# Side-chain replacements in a minibinder for a Parabacteroides DUF4878 protein

A methionine on a target helix lay at the heart of this site, with nonpolar side chains of the binder gathered around it. The target was a DUF4878 domain-containing protein from Parabacteroides, possibly a single domain of it, and the binder was a 79-residue miniprotein. Nothing was measured in the lab: every structure was computed, and each effect was judged from the predicted interface.

Target sequence: MKLTKQTFVFSLLILLLASCSGNNNTPEAVALSFTKDIYTANFDKTKKVCTEEAKKVMDMFPAMMETYIPIMKKSNPKIEIKKCDIDESGTEATVTLNVINGLNMMKGKINTDPDPQTATVYLQKEEDKWLVSRFK

Starting binder sequence: SKIVVRDKDGEEYEVDKDVLLDLLDVIDRKTKSPAVKEIIRKIRERVKKAPKRIDANEKNAERQAATVIAKRAQQIAAQ

Modelled complex:
């Protein structure tokens, strides 16, 4: 194991490069964008950051969520990263997010509870891109 | 009657079978995607054969779809 100053500096440099690009290719940035698009009913936009299998799931959402689309589009949800775990190989990630003022999927109305809802996004790296493979 | 859908992580979603079947029909009717229609057909077939439990152990898209649909069916039943 070699956790040295060089490893720390290299990790810091990677973070800086991601910041300079603006649209970060990180599991956090992808999960944030994906979750925001879900909760604002921009389901077609979500497919740009999905694996081929997850795109099939997203294709169901316009029909499945039809009655809630108007309220979702008028909502102003705030999405916050709660946790990000990346596996040892650096190829799979799990991001947990808080959803504030978003549709409560269990109640069918905008969540007014003091506790935010939790969303979980699972990602995998394909050709140096982080893609959503599933979510719940 | 109730059915349990179990996701890839072992989390279970107990849902009313009739509500689940109705939602599957809504999605099938409204989607234009042949791939989605095939996924819905497979899930419907398993729901009708299962006396009380479905493990979503099929291919990734089918498993994800069964989980997402089961969660939506719970929302409908709660309204």
């Amino acid at each position: 194991m070699k956790l040295t100053k060089q490893t720390f500096v290299f990790s810091l440099l990677i973070l800086l490069l991601a910041s300079c690009s603006g649209n970060n290719n990180t599991p956090e940035a992808v999960a944030l964008s994906f979750t925001k698009d879900i909760y604002t009913a921009n389901f077609d936009k979500t497919k740009k950051v999905c694996t081929e299998e997850a795109k099939k799931v997203m294709d169901m959402f316009p029909a499945m969520m039809e009655t809630y689309i108007p309220i979702m589009k008028k909502s102003n949800p705030k999405i916050e990263i709660k946790k990000c775990d990346i596996d040892e190989s650096g190829t799979e990630a799990t991001v947990t997010l808080n959803v504030i003022n978003g549709l409560n999927m269990m109640k069918g109305k905008i969540n007014t509870d003091p506790d935010p809802q939790t969303a979980t996004v699972y990602l995998q790296k394909e050709e140096d891109k982080w893609l959503v493979s599933r979510f719940k | 009657s109730k059915i349990v859908v179990r996701d890839k992580d072992g989390e279970e979603y107990e849902v009313d079978k009739d509500v689940l079947l109705d939602l599957l029909d809504v999605i099938d009717r409204k989607t234009k995607s042949p791939a989605v229609k095939e996924i819905i057909r497979k899930i419907r077939e398993r729901v009708k054969k299962a006396p009380k439990r479905i493990d979503a152990n099929e291919k990734n898209a089918e498993r994800q779809a069964a989980t997402v649909i089961a969660k939506r069916a719970q929302q409908i039943a709660a309204q």

That methionine, Met60, belonged to a greasy patch of the target that included Phe61, Met64 and Tyr68, with Met105 and Met106 in a nearby loop. The binder's helices covered this patch, while its first two strands and their connecting loop faced the target's Arg134 and Lys136. Each design carried one replacement and was compared with the baseline, the best design up to that point.

## Glutamate 11 to aspartate

Replacing the binder's glutamate 11 with aspartate was predicted to improve binding, and this design became the baseline. Glu11, on the second strand, had formed a salt bridge with the target's Lys136, and Asp11 did the same. Aspartate is one methylene shorter and may have held the charge in place with less flexibility, although the contacts alone did not explain the gain.

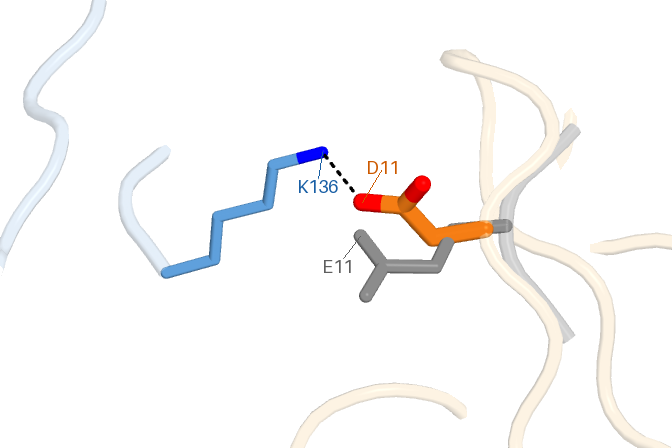
Glutamate 11 to aspartate beside the target's Lys136, with the old side chain in gray, the new one in orange and the target in blue. Here and below, any dashes link polar atoms that lie close in one sampled model; the text follows the consensus of the predictions, so the two can differ.

## Aspartate 11 to serine

The design with aspartate 11 changed to serine scored below the baseline and was set aside. The salt bridge to the target's Lys136 became a hydrogen bond. The binder's neighboring acids also rearranged: Asp7 switched from Lys136 to the target's Arg134, and Asp9 lost its bridge to Arg134. A neutral hydroxyl could reach the lysine, but seemed a poorer partner for it than a carboxylate.

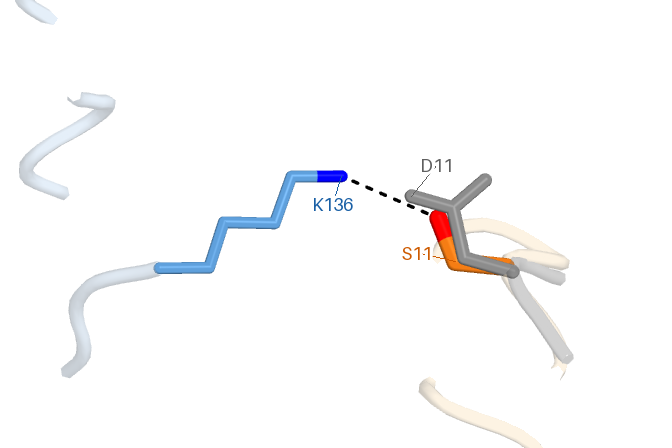
Aspartate 11 to serine, shown with the target's Lys136.

## Isoleucine 69 to asparagine

Changing isoleucine 69 to asparagine was predicted to weaken binding sharply, so isoleucine stayed. From the binder's third helix, Ile69 had rested against the target's Met60. The variant could not be placed reliably on the target, leaving no new contacts to inspect. A polar amide probably suited this spot badly, since a methionine side chain offers little to replace the hydrogen bonds it makes with water.

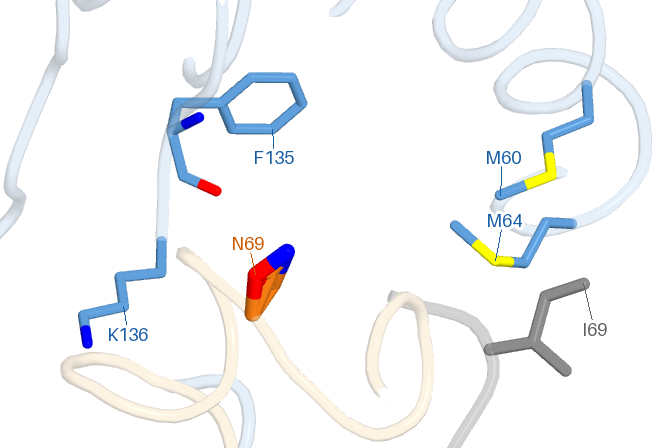
Isoleucine 69 to asparagine, overlaid on the earlier design's pose, with the target's Met60, Met64, Phe135 and Lys136.

## Alanine 65 to phenylalanine

Alanine 65 to phenylalanine scored about level with the baseline and was not carried forward. Ala65, also on the third helix, had touched the target's Met60. The ring extended that contact to Lys56 and Val57, and the binder's Ile27 now met Met60 too. However, the hydrogen bonds from the binder's Ala61 backbone to the target's Glu53, and from the binder's Gln64 to the target's Ser133 backbone, disappeared. Extra packing and lost polar contacts may have cancelled out.

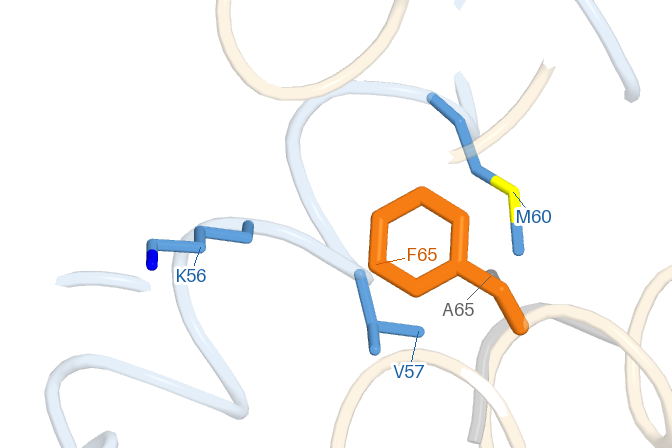
Alanine 65 to phenylalanine, shown with the target's Lys56, Val57 and Met60.

## Glutamine 75 to glutamate

With glutamine 75 replaced by glutamate, the design scored above the baseline and took its place. Both side chains lay against the target's Met105 and Met106 from late in the third helix, and the binder's Ala78 gained a contact with Met106. Glutamate has nearly the shape of glutamine, which would preserve the fit. It formed no salt bridge, so any benefit of the charge itself remained unexplained.

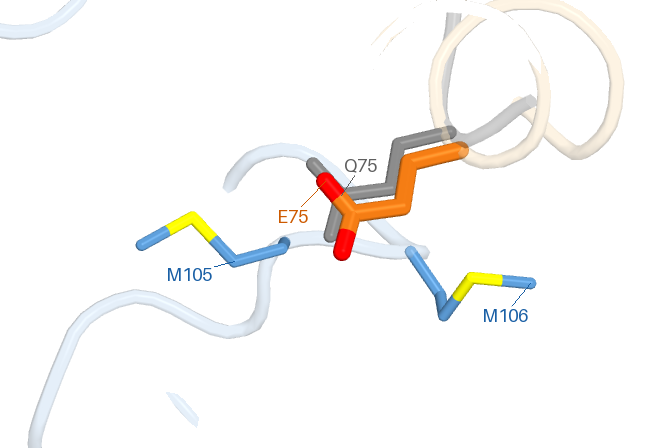
Glutamine 75 to glutamate, shown with the target's Met105 and Met106.

## Aspartate 11 to arginine

Aspartate 11 to arginine was predicted to impair binding severely and was dropped. Asp11 had paired with the target's Lys136, whereas the arginine design had no dependable bound arrangement. The reversal presumably set one positive charge against another. Aspartate, glutamate, serine and arginine together pointed to a preference for an acid here.

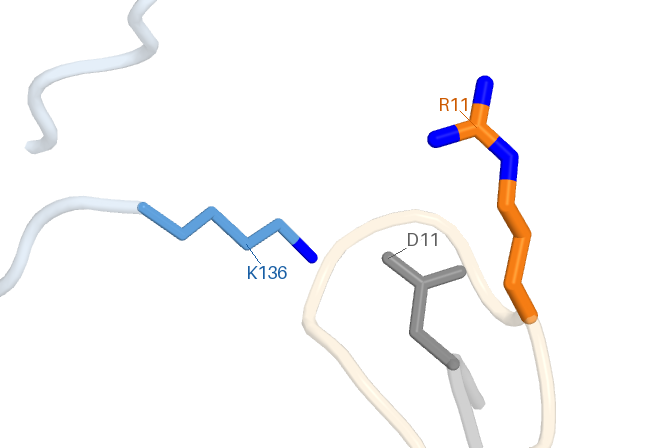
Aspartate 11 to arginine, superimposed on the earlier design's pose, with the target's Lys136.

## Lysine 30 to glutamine

The replacement of lysine 30 with glutamine scored far below the baseline, which was retained. Lys30, on the binder's first helix, had lain along the target's Ala63 and Glu66 and formed a salt bridge with the latter. With glutamine, the binder's position on the target became uncertain. A shorter, neutral side chain could not supply that charge pair, a likely reason for the drop.

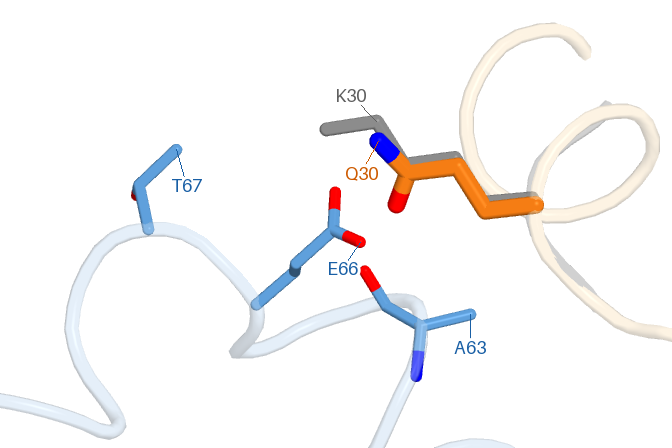
Lysine 30 to glutamine, laid over the earlier design's pose, with the target's Ala63, Glu66 and Thr67.

## Lysine 59 to methionine

A large loss of predicted binding followed the change of lysine 59 to methionine, and the lysine was kept. In the baseline, this binder loop residue formed a salt bridge with Glu92 on a target strand. The variant yielded no trustworthy model of the complex. Methionine is long and flexible like lysine but uncharged, which suggested that the amino group mattered.

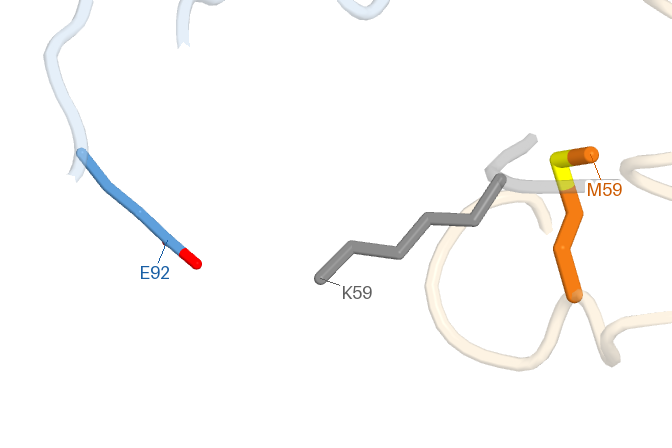
Lysine 59 to methionine, overlaid on the earlier design's pose, with the target's Glu92.

## Arginine 72 to glutamine

Arginine 72 to glutamine was predicted to weaken binding and was not adopted. From the third helix, Arg72 had leaned on the target's Met64 and Tyr68, while Gln72 reached only Met64. The arginine had no salt bridge to lose, so its value probably lay in its length and its flat guanidinium group, which can lie against an aromatic ring.

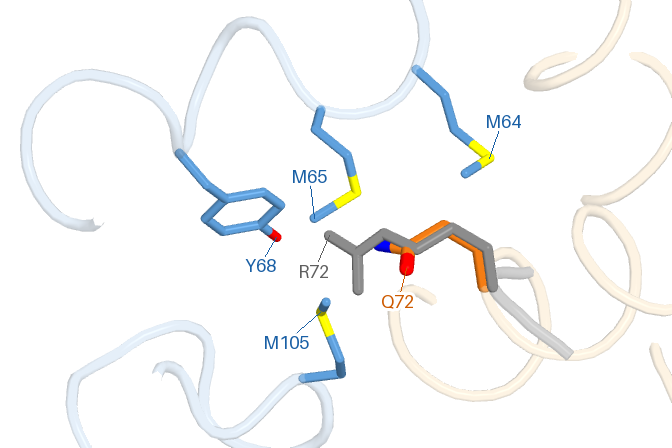
Arginine 72 to glutamine, shown with the target's Met64, Met65, Tyr68 and Met105.

## Arginine 72 to phenylalanine

Replacing arginine 72 with phenylalanine was predicted to strengthen binding, making this design the new baseline. The ring kept arginine's contacts with the target's Met64 and Tyr68 and added Met65 and Met105. Elsewhere, the binder's Gln79 gained contact with the target's Gly108, while its Val68 left Met64 and its Ala78 left Met106. Aromatic rings pair well with methionine sulfur and with other rings, so phenylalanine plausibly fitted this pocket better than a charged group did.

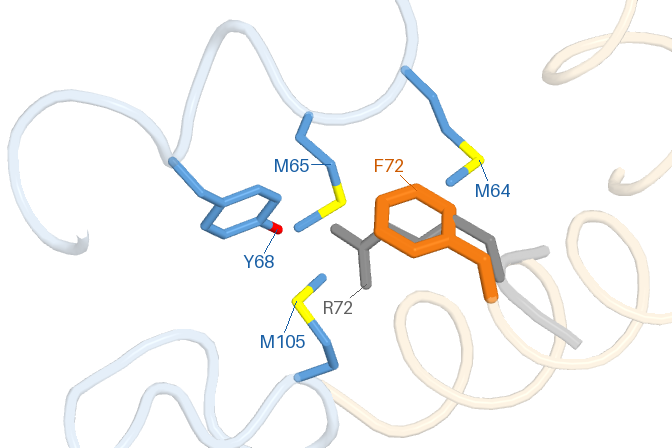
Arginine 72 to phenylalanine, shown with the target's Met64, Met65, Tyr68 and Met105.

## Threonine 31 to valine

The design carrying threonine 31 to valine scored below the baseline and was discarded. Thr31, in the loop after the binder's first helix, had only grazed the target's Ala63, and Val31 brushed Asp59 and Met60 as well. The binder's Ile27 and Ile39 came against Met60, and Ile39 also met the target's Lys56, but the binder's Val68 lost Met60. These shifts gave no clear reason for the decline, though the threonine hydroxyl may have helped to shape the loop.

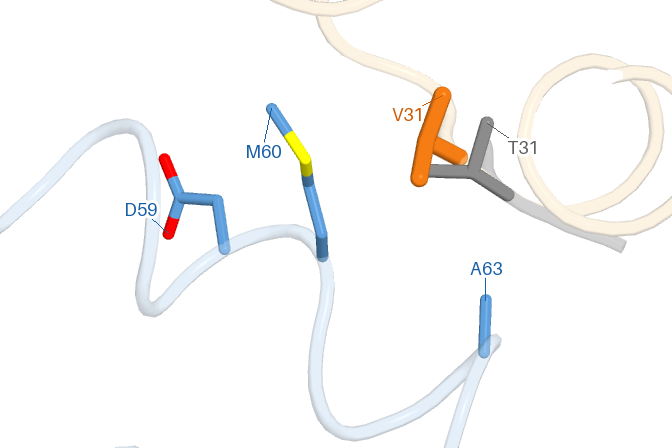
Threonine 31 to valine, shown with the target's Asp59, Met60 and Ala63.

## Isoleucine 27 to valine

Shortening isoleucine 27 to valine was predicted to impair binding, and isoleucine remained. Either side chain touched the target's Met64 from the binder's first helix. With the partner unchanged, the cause was not evident, but valine has one carbon fewer and may have filled the space less snugly.

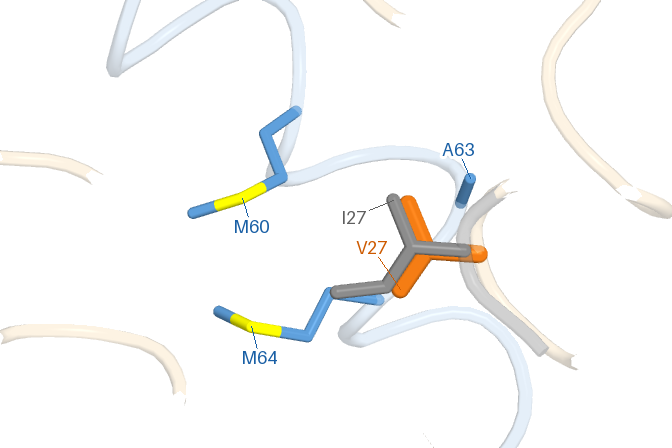
Isoleucine 27 to valine, shown with the target's Met60, Ala63 and Met64.

## Valine 36 to isoleucine

Valine 36 to isoleucine scored well below the baseline, a large drop that ruled it out. On the binder's second helix, Ile36 sat against the target's Asp59 and Met60 just as Val36 had. Farther away, the binder's Gln79 lost its hydrogen bond to the target's Tyr68 and its contact with Gly108. The extra carbon may have crowded a close fit and shifted the binder enough to loosen its far end.

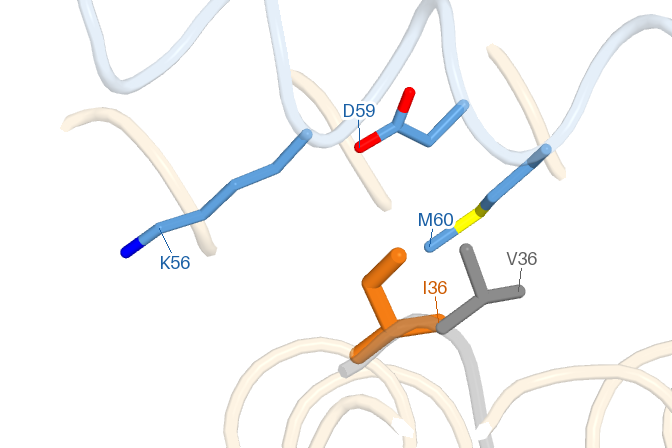
Valine 36 to isoleucine, shown with the target's Lys56, Asp59 and Met60.

## Lysine 30 to methionine

Changing lysine 30 to methionine was predicted to weaken binding greatly, so the baseline stood. Lys30 had combined packing along the target's Ala63 and Glu66 with a salt bridge to Glu66, and the variant had no well-defined placement. Both polar glutamine and nonpolar methionine had now fared badly here, implicating the positive charge that each lacked.

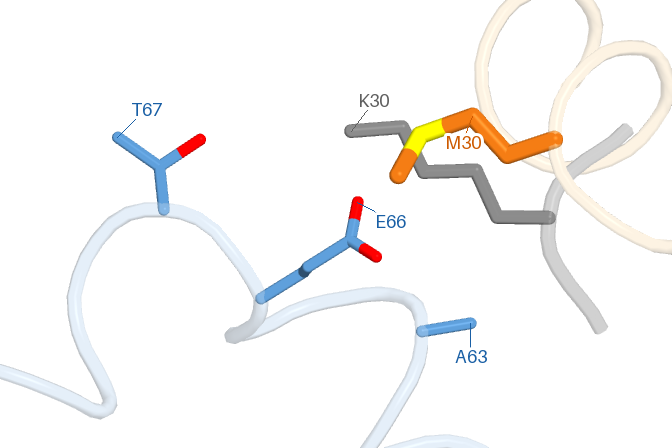
Lysine 30 to methionine, superimposed on the earlier design's pose, with the target's Ala63, Glu66 and Thr67.

## Glutamate 75 to leucine

Glutamate 75 to leucine fell far below the baseline and was not kept. The binder's Glu75 had rested on the target's Met105 and Met106, and with leucine the complex could not be modelled with confidence. Those nonpolar neighbors did not explain the result. Glutamine and glutamate both have a slim stem and a polar tip, which may have suited this spot better than a forked, wholly greasy side chain.

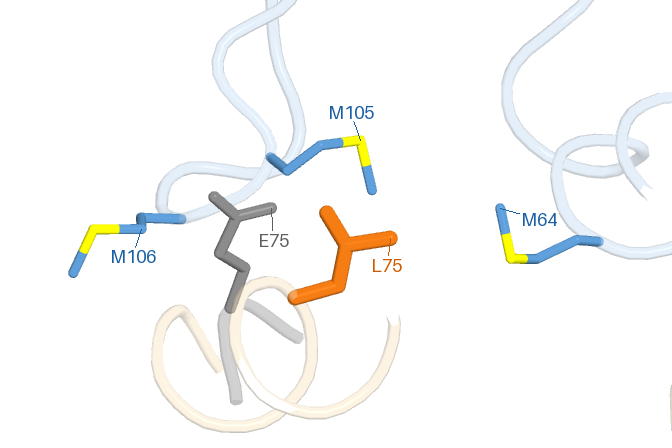
Glutamate 75 to leucine, laid over the earlier design's pose, with the target's Met64, Met105 and Met106.

## Phenylalanine 72 to leucine

Replacing phenylalanine 72 with leucine was predicted to impair binding heavily, and the ring was retained. Phe72 had nestled among the target's Met64, Met65, Tyr68 and Met105, whereas Leu72 made no consistent contact with the target. The binder's Ile39 gained the target's Lys56, but Ala61 lost its backbone hydrogen bond to Glu53, Gln64 lost Val57, and Val68 lost Met60. Hydrophobicity alone appeared insufficient: phenylalanine and arginine offered a reach and a broad, flat face that leucine and glutamine did not.

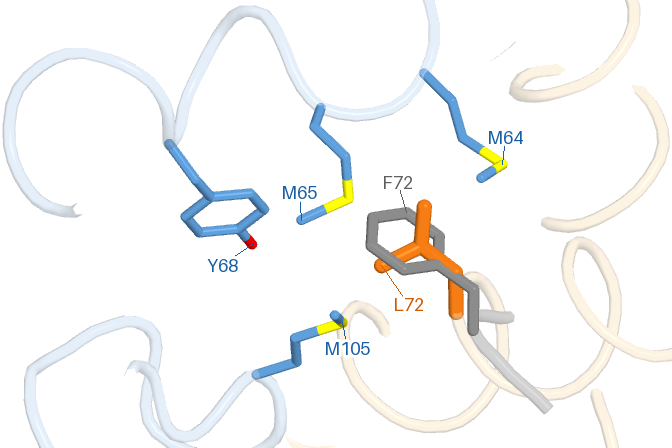
Phenylalanine 72 to leucine, shown with the target's Met64, Met65, Tyr68 and Met105.

## The final design

The best design combined glutamate 11 to aspartate, glutamine 75 to glutamate and arginine 72 to phenylalanine. It scored far above the starting binder, and its interface was predicted with confidence.

Final binder sequence: SKIVVRDKDGDEYEVDKDVLLDLLDVIDRKTKSPAVKEIIRKIRERVKKAPKRIDANEKNAERQAATVIAKFAQEIAAQ

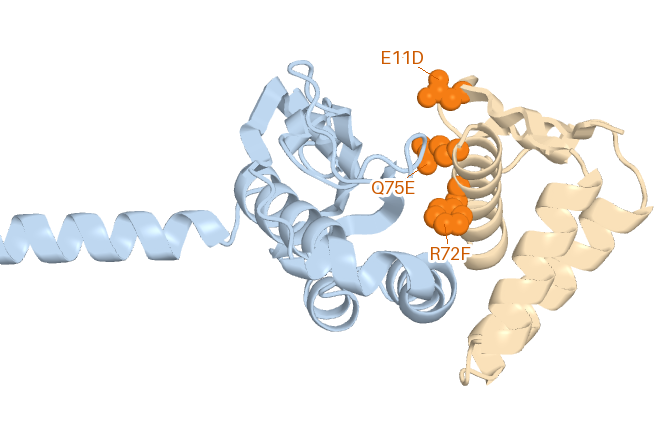
The whole final complex, with the target in pale blue, the binder in pale orange and the side chains that differ from the start as orange spheres.

## What the predictions favored for this target

The predictions favored closely fitted nonpolar side chains over the target's methionines. Binder position 72 did best with an aromatic ring among Met64, Met65, Tyr68 and Met105. Isoleucine was preferred at 69 against Met60 and at 27 against Met64, and valine at 36 against Asp59 and Met60. Position 65 tolerated a ring without benefiting from it.

Around that core, the predictions favored complementary charges: aspartate at binder position 11, alongside Asp7 and Asp9, facing the target's Lys136 and Arg134, and lysines at 30 and 59 facing its Glu66 and Glu92. Glutamate was the best choice tried at 75, beside the target's Met105 and Met106.

The changes to avoid, by these predictions, were neutralizing or reversing the charges at 11, 30 or 59, putting a polar amide at 69, shortening 27 or 72, and enlarging 36. Greasier replacements at 31 and 75 also scored below the baseline, so a nearby methionine was not by itself a reason to add a hydrophobic side chain.